A nanobody against a DUF7336 domain-containing protein

A protein surface built from helix, strand and loop poses a mixed chemical problem. A binder must cover its nonpolar patches while compensating each charged side chain and backbone amide that it deprives of water. Here such a surface, on a DUF7336 domain-containing protein from Actinomycetes, was paired with a nanobody. All structures and binding outcomes were computed, and none was tested by experiment.

The target sequence was: MEVFLLWHVRHARNLDGSIEHVDVGGALSWDEEEGDDVKLLGVYSTENRAHERIERARTTPGFADEPNCFMVERYVVDQDTWTEGFTTVFR

The starting nanobody was: EVQLVESGGGLVQAGGSLRLSCAASGFTDKYYYMGWYRQAPGKQRVVVASIDSPGYPNYPDSVKGRFTISRDNAKNTVYLQMNSLKPEDTAVYYCAKWGYGIRREPDHWGQGTQVTVSS

Co-folded model of the target and the binder:
């Protein structure tokens, strides 16, 4: 069974009020240490329903200021991720 | 097989204008981004405009106000209108297509079209 998770990234503003949404390669960029915030907006049964939520969100406070900062990811119910684990790098 | 075919490149004097086109075919996706990257000699390929299926555009500050991206859904074609061109805009311009995924990296690229802006 497939589901679609919808995320939004709110970017912290610089002291001059500016924000950077993407890197030079066009990828959506964020850094929680810089104060950026990632929200899960919902879990949807179809990709189309996730995009319908994007359209509703794009006109609401906050999200209207960052209308290109949505992410839609497909997941399979009961399917593991991170199957190889991870390595912590110490300083 | 996704195909992206650019056209409209050429030689133009500084202050002039060009309009690039990218005809897209070979996919059934309803929701995706298309856009334009450019690569000057010895430089990294960088994004200069994007637009998604509903028509939301985005631009870096370096071209904002001078470049306009648009799409024609009936022709499945994306356009880049470049005004007030400067010599530093000289590059190979690539059409690209990508999804809404976390990485948002292009899955598909065109062959590229040369834009040369003379002083």
């Amino acid at each position: 069974m497939e589901v679609f998770l919808l995320w939004h990234v709110r970017h912290a503003r610089n002291l001059d009020g500016s924000i950077e949404h993407v890197d030079v390669g066009g990828a959506l960029s964020w850094d929680e240490e810089e104060g950026d915030d990632v929200k899960l907006l919902g879990v949807y049964s179809t990709e189309n329903r996730a995009h319908e939520r994007i359209e509703r969100a794009r006109t609401t406070p906050g999200f209207a200021d960052e209308p290109n900062c949505f992410m839609v990811e497909r997941y399979v119910v009961d399917q593991d991720t991170w199957t190889e684990g991870f390595t912590t790098v110490f300083r | 097989e996704v195909q992206l075919v650019e056209s409209g490149g050429g030689l133009v004097q500084a202050g002039g204008s060009l309009r690039l086109s990218c005809a897209a075919s070979g996919f059934t996706d309803k929701y995706y981004y298309m856009g334009w990257y450019r690569q000057a000699p010895g430089k990294q390929r960088v994004v200069v405009a994007s637009i998604d299926s509903p028509g939301y555009p985005n631009y870096p500050d370096s071209v904002k106000g001078r470049f306009t991206i648009s799409r024609d859904n009936a022709k499945n074609t994306v356009y880049l209108q470049m005004n007030s061109l400067k010599p530093e805009d000289t590059a190979v311009y690539y059409c690209a297509k990508w999804g809404y995924g976390i990485r948002r990296e292009p899955d598909h690229w065109g062959q590229g079209t040369q834009v040369t802006v003379s002083s």

Numbering is sequential along each chain and follows no antibody scheme. Each round made substitutions in the incumbent, the best binder so far.

Round 1 changed isoleucine 102 to threonine, arginine 103 to threonine and arginine 104 to lysine in CDR3, the third binding loop. Ile102 had packed against target Trp30, Met71 and Glu73, while Arg103 grazed target Ala27 and Leu28. Arg104 had touched target Leu28 and hydrogen-bonded to the backbone of Asn68 and Phe70. Bearing these substitutions, the binder was predicted to bind far less strongly. No reliable pose emerged, perhaps because nonpolar surface and hydrogen-bond donors were removed together.

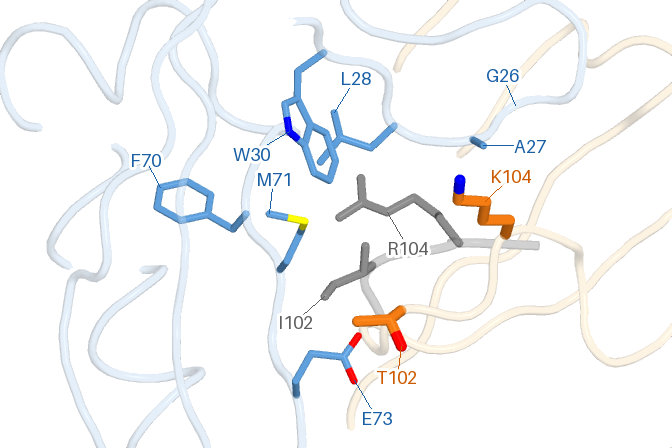
Arginine 104 to lysine and isoleucine 102 to threonine are overlaid near target Leu28, Trp30 and Met71, with old side chains gray, new ones orange and target residues blue. These views use one predicted model apiece and draw its polar contacts as dashes; the description keeps to bonds found in a majority of the models.

Round 2 changed tyrosine 56 to aspartate and proline 57 to asparagine in CDR2. Tyr56 had rested on target Arg58 and Pro67, and the Pro57 backbone had hydrogen-bonded to target Asn68. The variant was predicted to be strongly affinity-lowering. It could not be placed with confidence; a short carboxylate was probably a poor replacement for a broad ring, even beside an arginine.

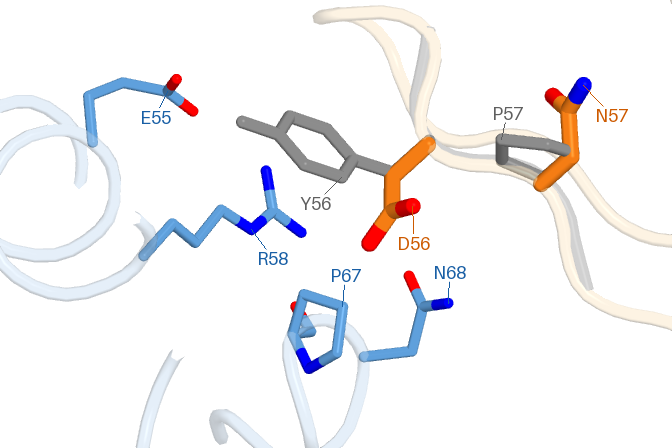
Tyrosine 56 to aspartate and proline 57 to asparagine are overlaid near target Arg58, Pro67 and Asn68.

Round 3 changed arginine 103 to glycine and arginine 104 to tyrosine, both beside target Leu28. The pair was likely detrimental to binding, and the starting design remained the incumbent. The pose was uncertain, but tyrosine probably could not reproduce the bonds from Arg104 to the target backbone.

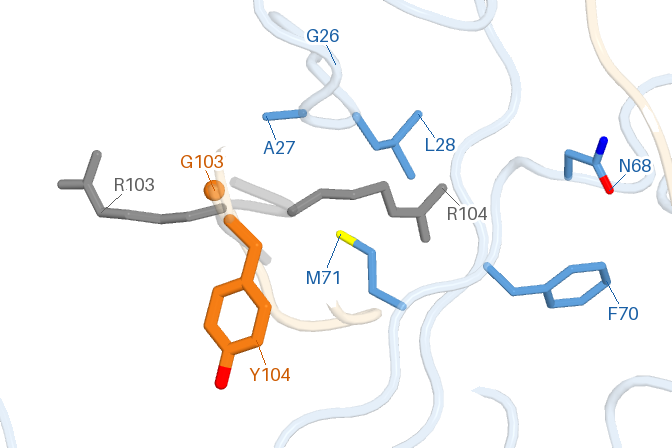
Arginine 104 to tyrosine and arginine 103 to glycine are shown near target Leu28, Asn68 and Phe70.

Round 4 changed tyrosine 33 to phenylalanine in CDR1, proline 54 to arginine in CDR2 and arginine 104 to histidine. Tyr33 had brushed target Arg58 and Asn68, Pro54 had lain against target Glu55, and Arg104 had bridged target Asn68 and Phe70. Under these substitutions, predicted affinity moved upward, and all three were kept. Arg54 formed a salt bridge with target Glu55, Phe33 packed against target Asn68, and His104 retained the contacts with target Leu28 and Phe70. The Tyr56 and Arg103 backbones gained bonds to target Asn68 and Leu28 respectively, although the Ile102 backbone lost one to target Glu73. The new charge pair plausibly helped, but its contribution was not isolated.

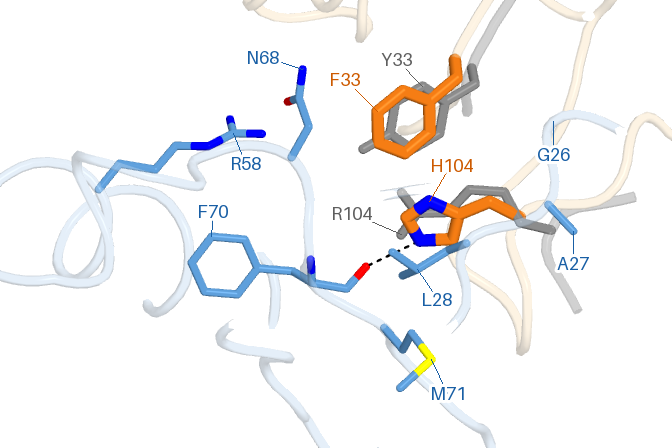
Arginine 104 to histidine and tyrosine 33 to phenylalanine are shown near target Leu28, Asn68 and Phe70.

Round 5 changed tyrosine 31 to asparagine in CDR1 and tyrosine 100 to glutamate in CDR3. Tyr31 had covered Glu47, Asn48 and His51 on the target helix. Tyr100 had contacted target His51, Ile54, Phe70 and Val72, pairing backbones with the last. Modelled binding was greatly diminished. No dependable pose remained, suggesting that small or charged groups could not replace this aromatic packing.

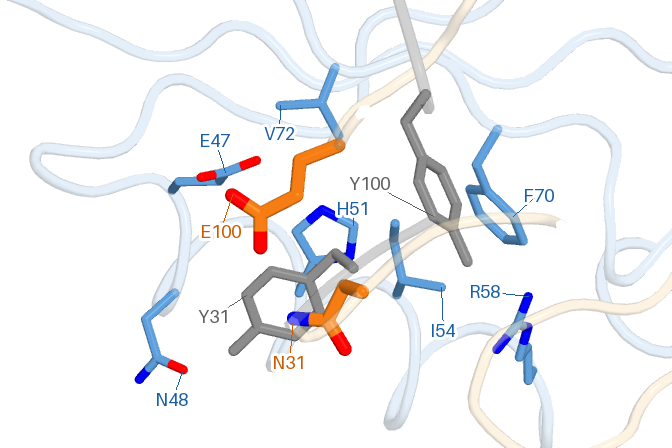
Tyrosine 100 to glutamate and tyrosine 31 to asparagine are overlaid near target Asn48, His51, Ile54 and Val72.

Round 6 changed phenylalanine 33 to valine, arginine 54 to tyrosine and arginine 103 to phenylalanine. The old residues had engaged target Asn68, Glu55 and Leu28 respectively. So altered, the binder was expected to bind much less strongly. Its placement was unresolved, though losing the salt bridge and the ring at position 33 could both have contributed.

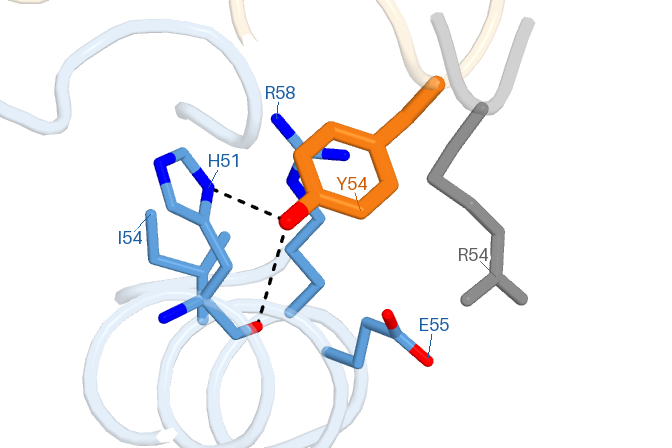
Arginine 54 to tyrosine is shown near target His51, Glu55 and Arg58.

Round 7 changed lysine 30 to glutamate in CDR1 and glutamate 105 to isoleucine in CDR3. Lys30 had hydrogen-bonded to target Asn48, whereas Glu105 scarcely reached target Ala27. The variant was computed to be affinity-enhancing and became the incumbent. Glu30 made no steady contact, but Ile105 settled against target Gly25. Framework Tyr37 bonded to the backbone of target Ala27, and framework Val47 packed against the same residue. Exchanging a carboxylate for a hydrocarbon may have let this glycine-rich target loop lie closer, although the two substitutions were not separated.

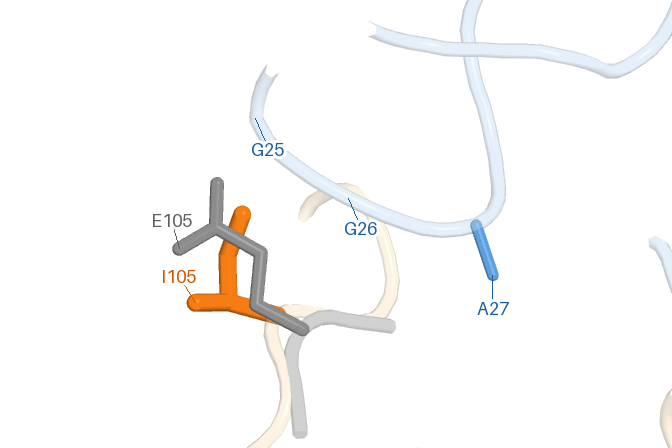
Glutamate 105 to isoleucine is shown near target Gly25, Gly26 and Ala27.

Round 8 changed glycine 101 to lysine and isoleucine 102 to leucine. Gly101 had skimmed the target strand from Met71 to Glu73, and Ile102 had packed against those two residues. The pair was likely very detrimental to binding. No convincing complex formed in the model; lysine may have crowded the strand, or leucine's different branching may have fitted poorly.

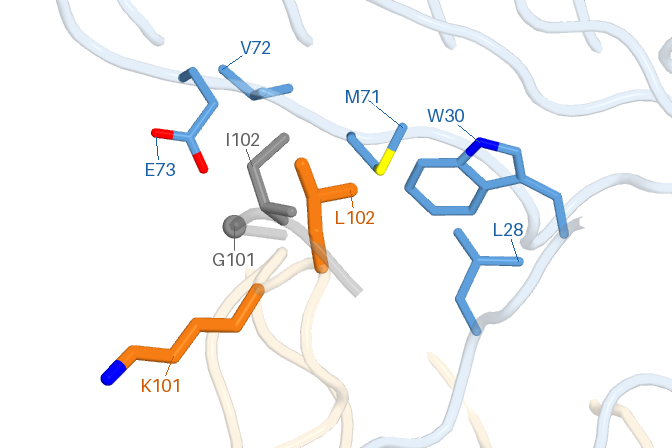
Isoleucine 102 to leucine and glycine 101 to lysine are overlaid near target Met71, Val72 and Glu73.

Round 9 changed arginine 103 to aspartate and histidine 104 to arginine. Arg103 had paired backbones with target Ala27 and Leu28 and touched Trp30, while His104 had bonded to the target backbone at Ala27 and Phe70. Predicted affinity moved sharply downward. Arg104 recovered its original contacts, but Asp103 only grazed target Ala27, which also lost binder Tyr37, Val47 and Trp98. The restored arginine bonds apparently could not repay the loosening of the target loop.

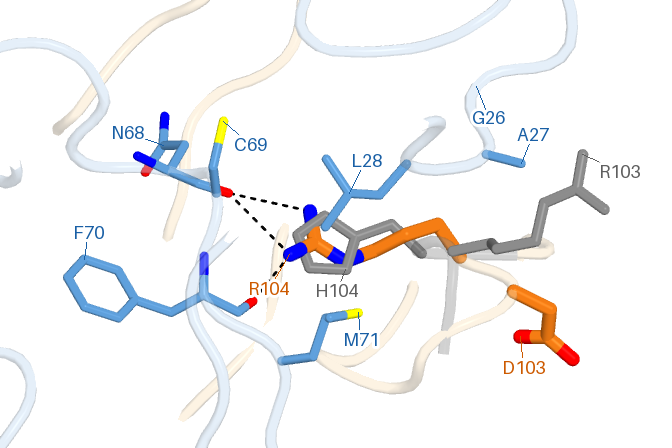
Histidine 104 to arginine and arginine 103 to aspartate are shown near target Ala27, Leu28, Asn68 and Phe70.

Round 10 changed tyrosine 31 to asparagine and histidine 104 to arginine. Tyr31 had lain along the target helix, hydrogen-bonding to Asn48, and His104 had packed against target Ala27 and Leu28. In this mutant, computed binding was severely diminished. Without a trustworthy pose, weakened holds on both helix and loop could only be inferred.

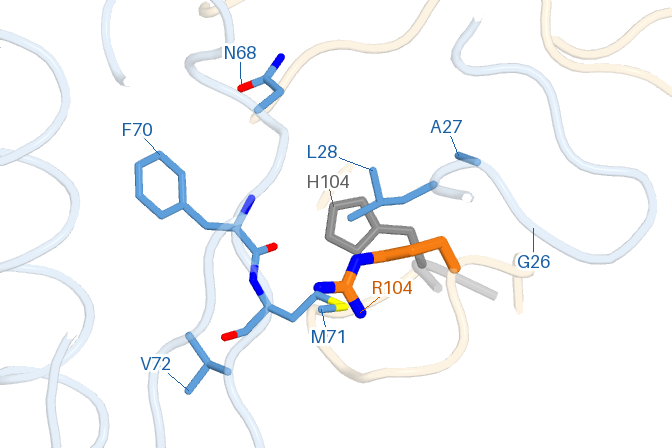
Histidine 104 to arginine is overlaid near target Ala27, Leu28 and Phe70.

Round 11 changed tyrosine 31 to threonine and isoleucine 105 to serine, residues that had covered the target helix and target Gly25 respectively. Bearing both, the binder was predicted to bind far more weakly. No secure pose was found. Both replacements offered hydroxyls, but probably too little packing surface.

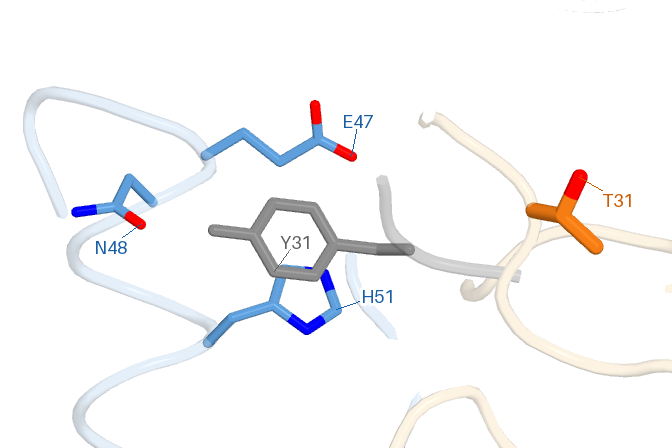
Tyrosine 31 to threonine is overlaid near target Glu47, Asn48 and His51.

Round 12 changed aspartate 52 to threonine in CDR2 and isoleucine 102 to tyrosine. Asp52 had formed a salt bridge with target Arg58, and Ile102 had sat against target Met71 and Glu73. The variant was modelled as strongly affinity-lowering. Its geometry was uncertain, leaving the lost charge pair and added bulk at the strand as plausible causes.

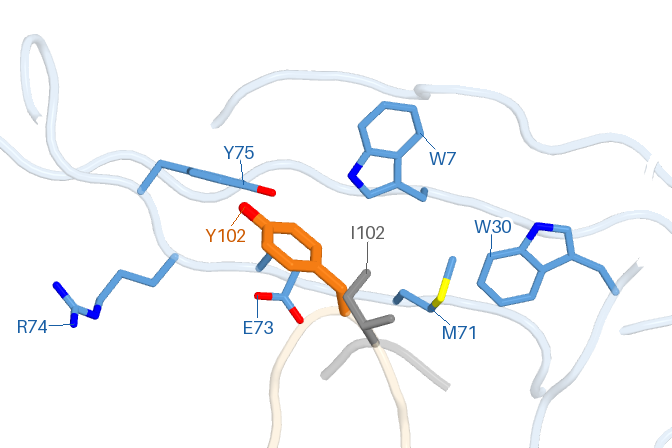
Isoleucine 102 to tyrosine is overlaid near target Trp7, Trp30, Met71 and Glu73.

Round 13 changed phenylalanine 33 to tyrosine and isoleucine 102 to arginine. Phe33 had contacted target Asn68, and Ile102 the target strand. Relative to the incumbent, this was likely highly detrimental to binding. No reliable pose resulted. Because the starting design had accommodated Tyr33, suspicion fell more on the long, charged Arg102 beside target Met71.

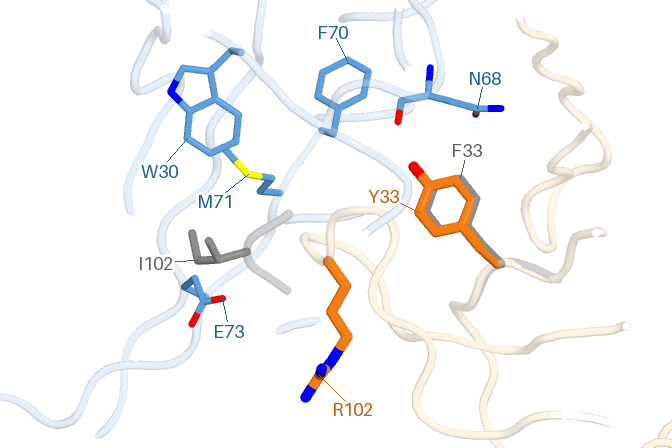
Isoleucine 102 to arginine and phenylalanine 33 to tyrosine are overlaid near target Asn68, Met71 and Glu73.

Round 14 changed methionine 34 to isoleucine in CDR1 and arginine 103 to glycine. Met34 had made no lasting target contact, while Arg103 had leaned on target Trp30 and paired backbones with Ala27 and Leu28. Predicted affinity moved upward, and both substitutions were kept. Gly103 preserved both backbone bonds, and Ile34 likewise lacked a steady target contact. The contacts did not explain the gain. They did suggest that the arginine side chain was dispensable, and that Tyr104 may have been the liability in round 3.

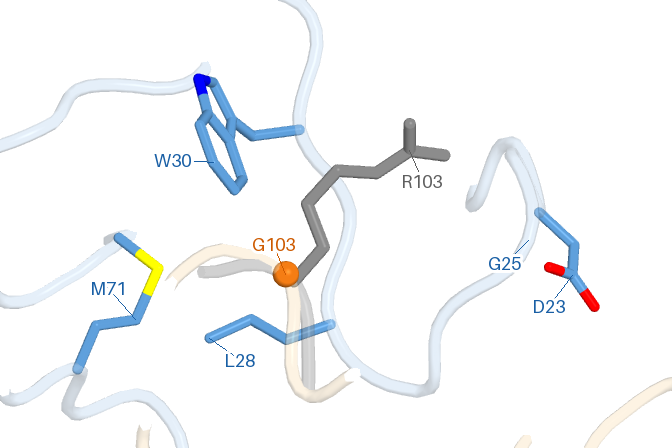
Arginine 103 to glycine is shown near target Leu28, Trp30 and Met71.

Round 15 changed tyrosine 100 to phenylalanine and isoleucine 105 to glutamine. Tyr100 had packed against target His51, Ile54 and Val72, while Ile105 now only brushed target Gly25 and Gly26. Modelled binding was much diminished. Phe100 kept the ring contacts, but Gln105 merely grazed target Ala27, which lost binder Tyr37 and Trp98. Framework Asp61 also lost a bond to the backbone of target Ile19. This pointed to a disturbed target loop, without excluding a role for the missing hydroxyl.

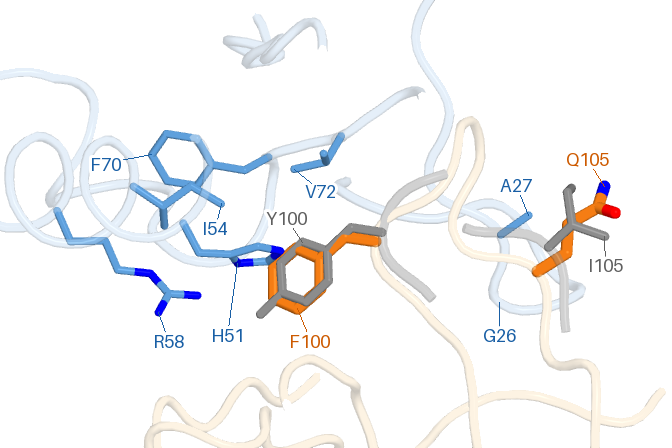
Tyrosine 100 to phenylalanine and isoleucine 105 to glutamine are shown near target Ala27, His51, Ile54 and Val72.

Round 16 changed proline 57 to tyrosine, histidine 104 to serine and isoleucine 105 to histidine. Pro57 had lightly touched target Asn68, His104 had held target Ala27, Leu28 and Phe70, and Ile105 had bordered target Gly25. The resulting binder was expected to bind far less strongly. His105 packed against target Ala27, but Ser104 made only glancing contacts, and the same supporting interactions disappeared as in round 15. Serine was probably too small to link loop and strand.

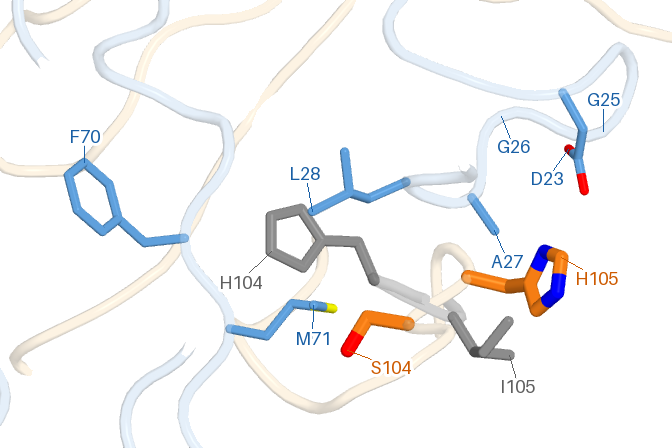
Histidine 104 to serine and isoleucine 105 to histidine are shown near target Ala27, Leu28 and Phe70.

Round 17 changed tyrosine 100 to glutamate and proline 106 to asparagine. Tyr100 had spanned the target helix and strand, and Pro106 had skirted target Gly25 and Gly26. The variant was predicted to be strongly affinity-lowering. As in round 5, no clear pose emerged, consistent with a penalty for placing charge against target Ile54 and Val72, though losing proline's rigidity may also have mattered.

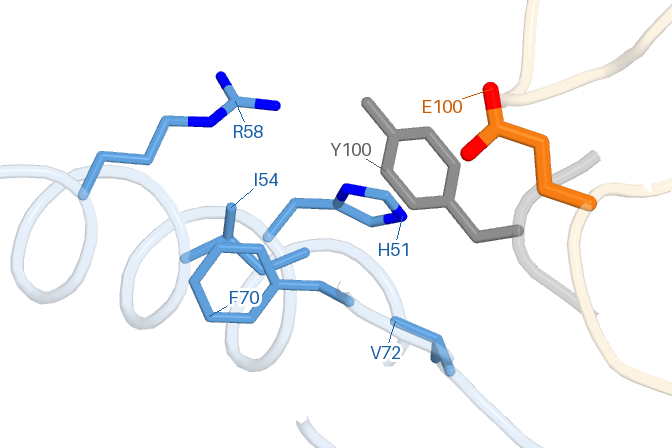
Tyrosine 100 to glutamate is shown near target His51, Ile54 and Val72.

The best design overall came from round 14 and also carried the substitutions of rounds 4 and 7. Its interface was confidently modelled, and its predicted binding was far better than that of the start.

Its sequence was: EVQLVESGGGLVQAGGSLRLSCAASGFTDEYYFIGWYRQAPGKQRVVVASIDSRGYPNYPDSVKGRFTISRDNAKNTVYLQMNSLKPEDTAVYYCAKWGYGIGHIPDHWGQGTQVTVSS

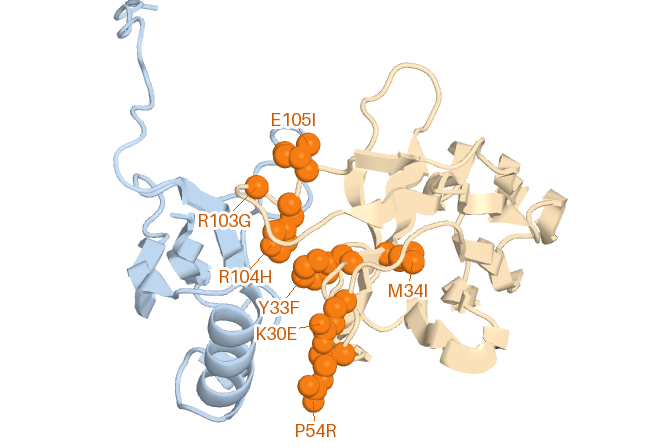
The final complex is shown with the target pale blue, the binder pale orange and side chains that differ from the start as orange spheres.

Along the target helix and nearby Pro67 and Asn68, the predictions favored aromatic rings at binder positions 31, 33, 56 and 100, with Asp52 and Arg54 opposite target Arg58 and Glu55. At the target strand they favored a compact Gly101 and a branched, nonpolar Ile102. The target loop around Ala27 was best held by backbone pairing with binder Gly103 and His104, supported by Tyr37, Val47, Trp98 and a nonpolar Ile105. They disfavored variants that replaced the rings with small or charged groups, removed a salt bridge, reshaped Ile102 or loosened that loop. Since every round combined substitutions, these preferences were firmer for groups of residues than for any single position.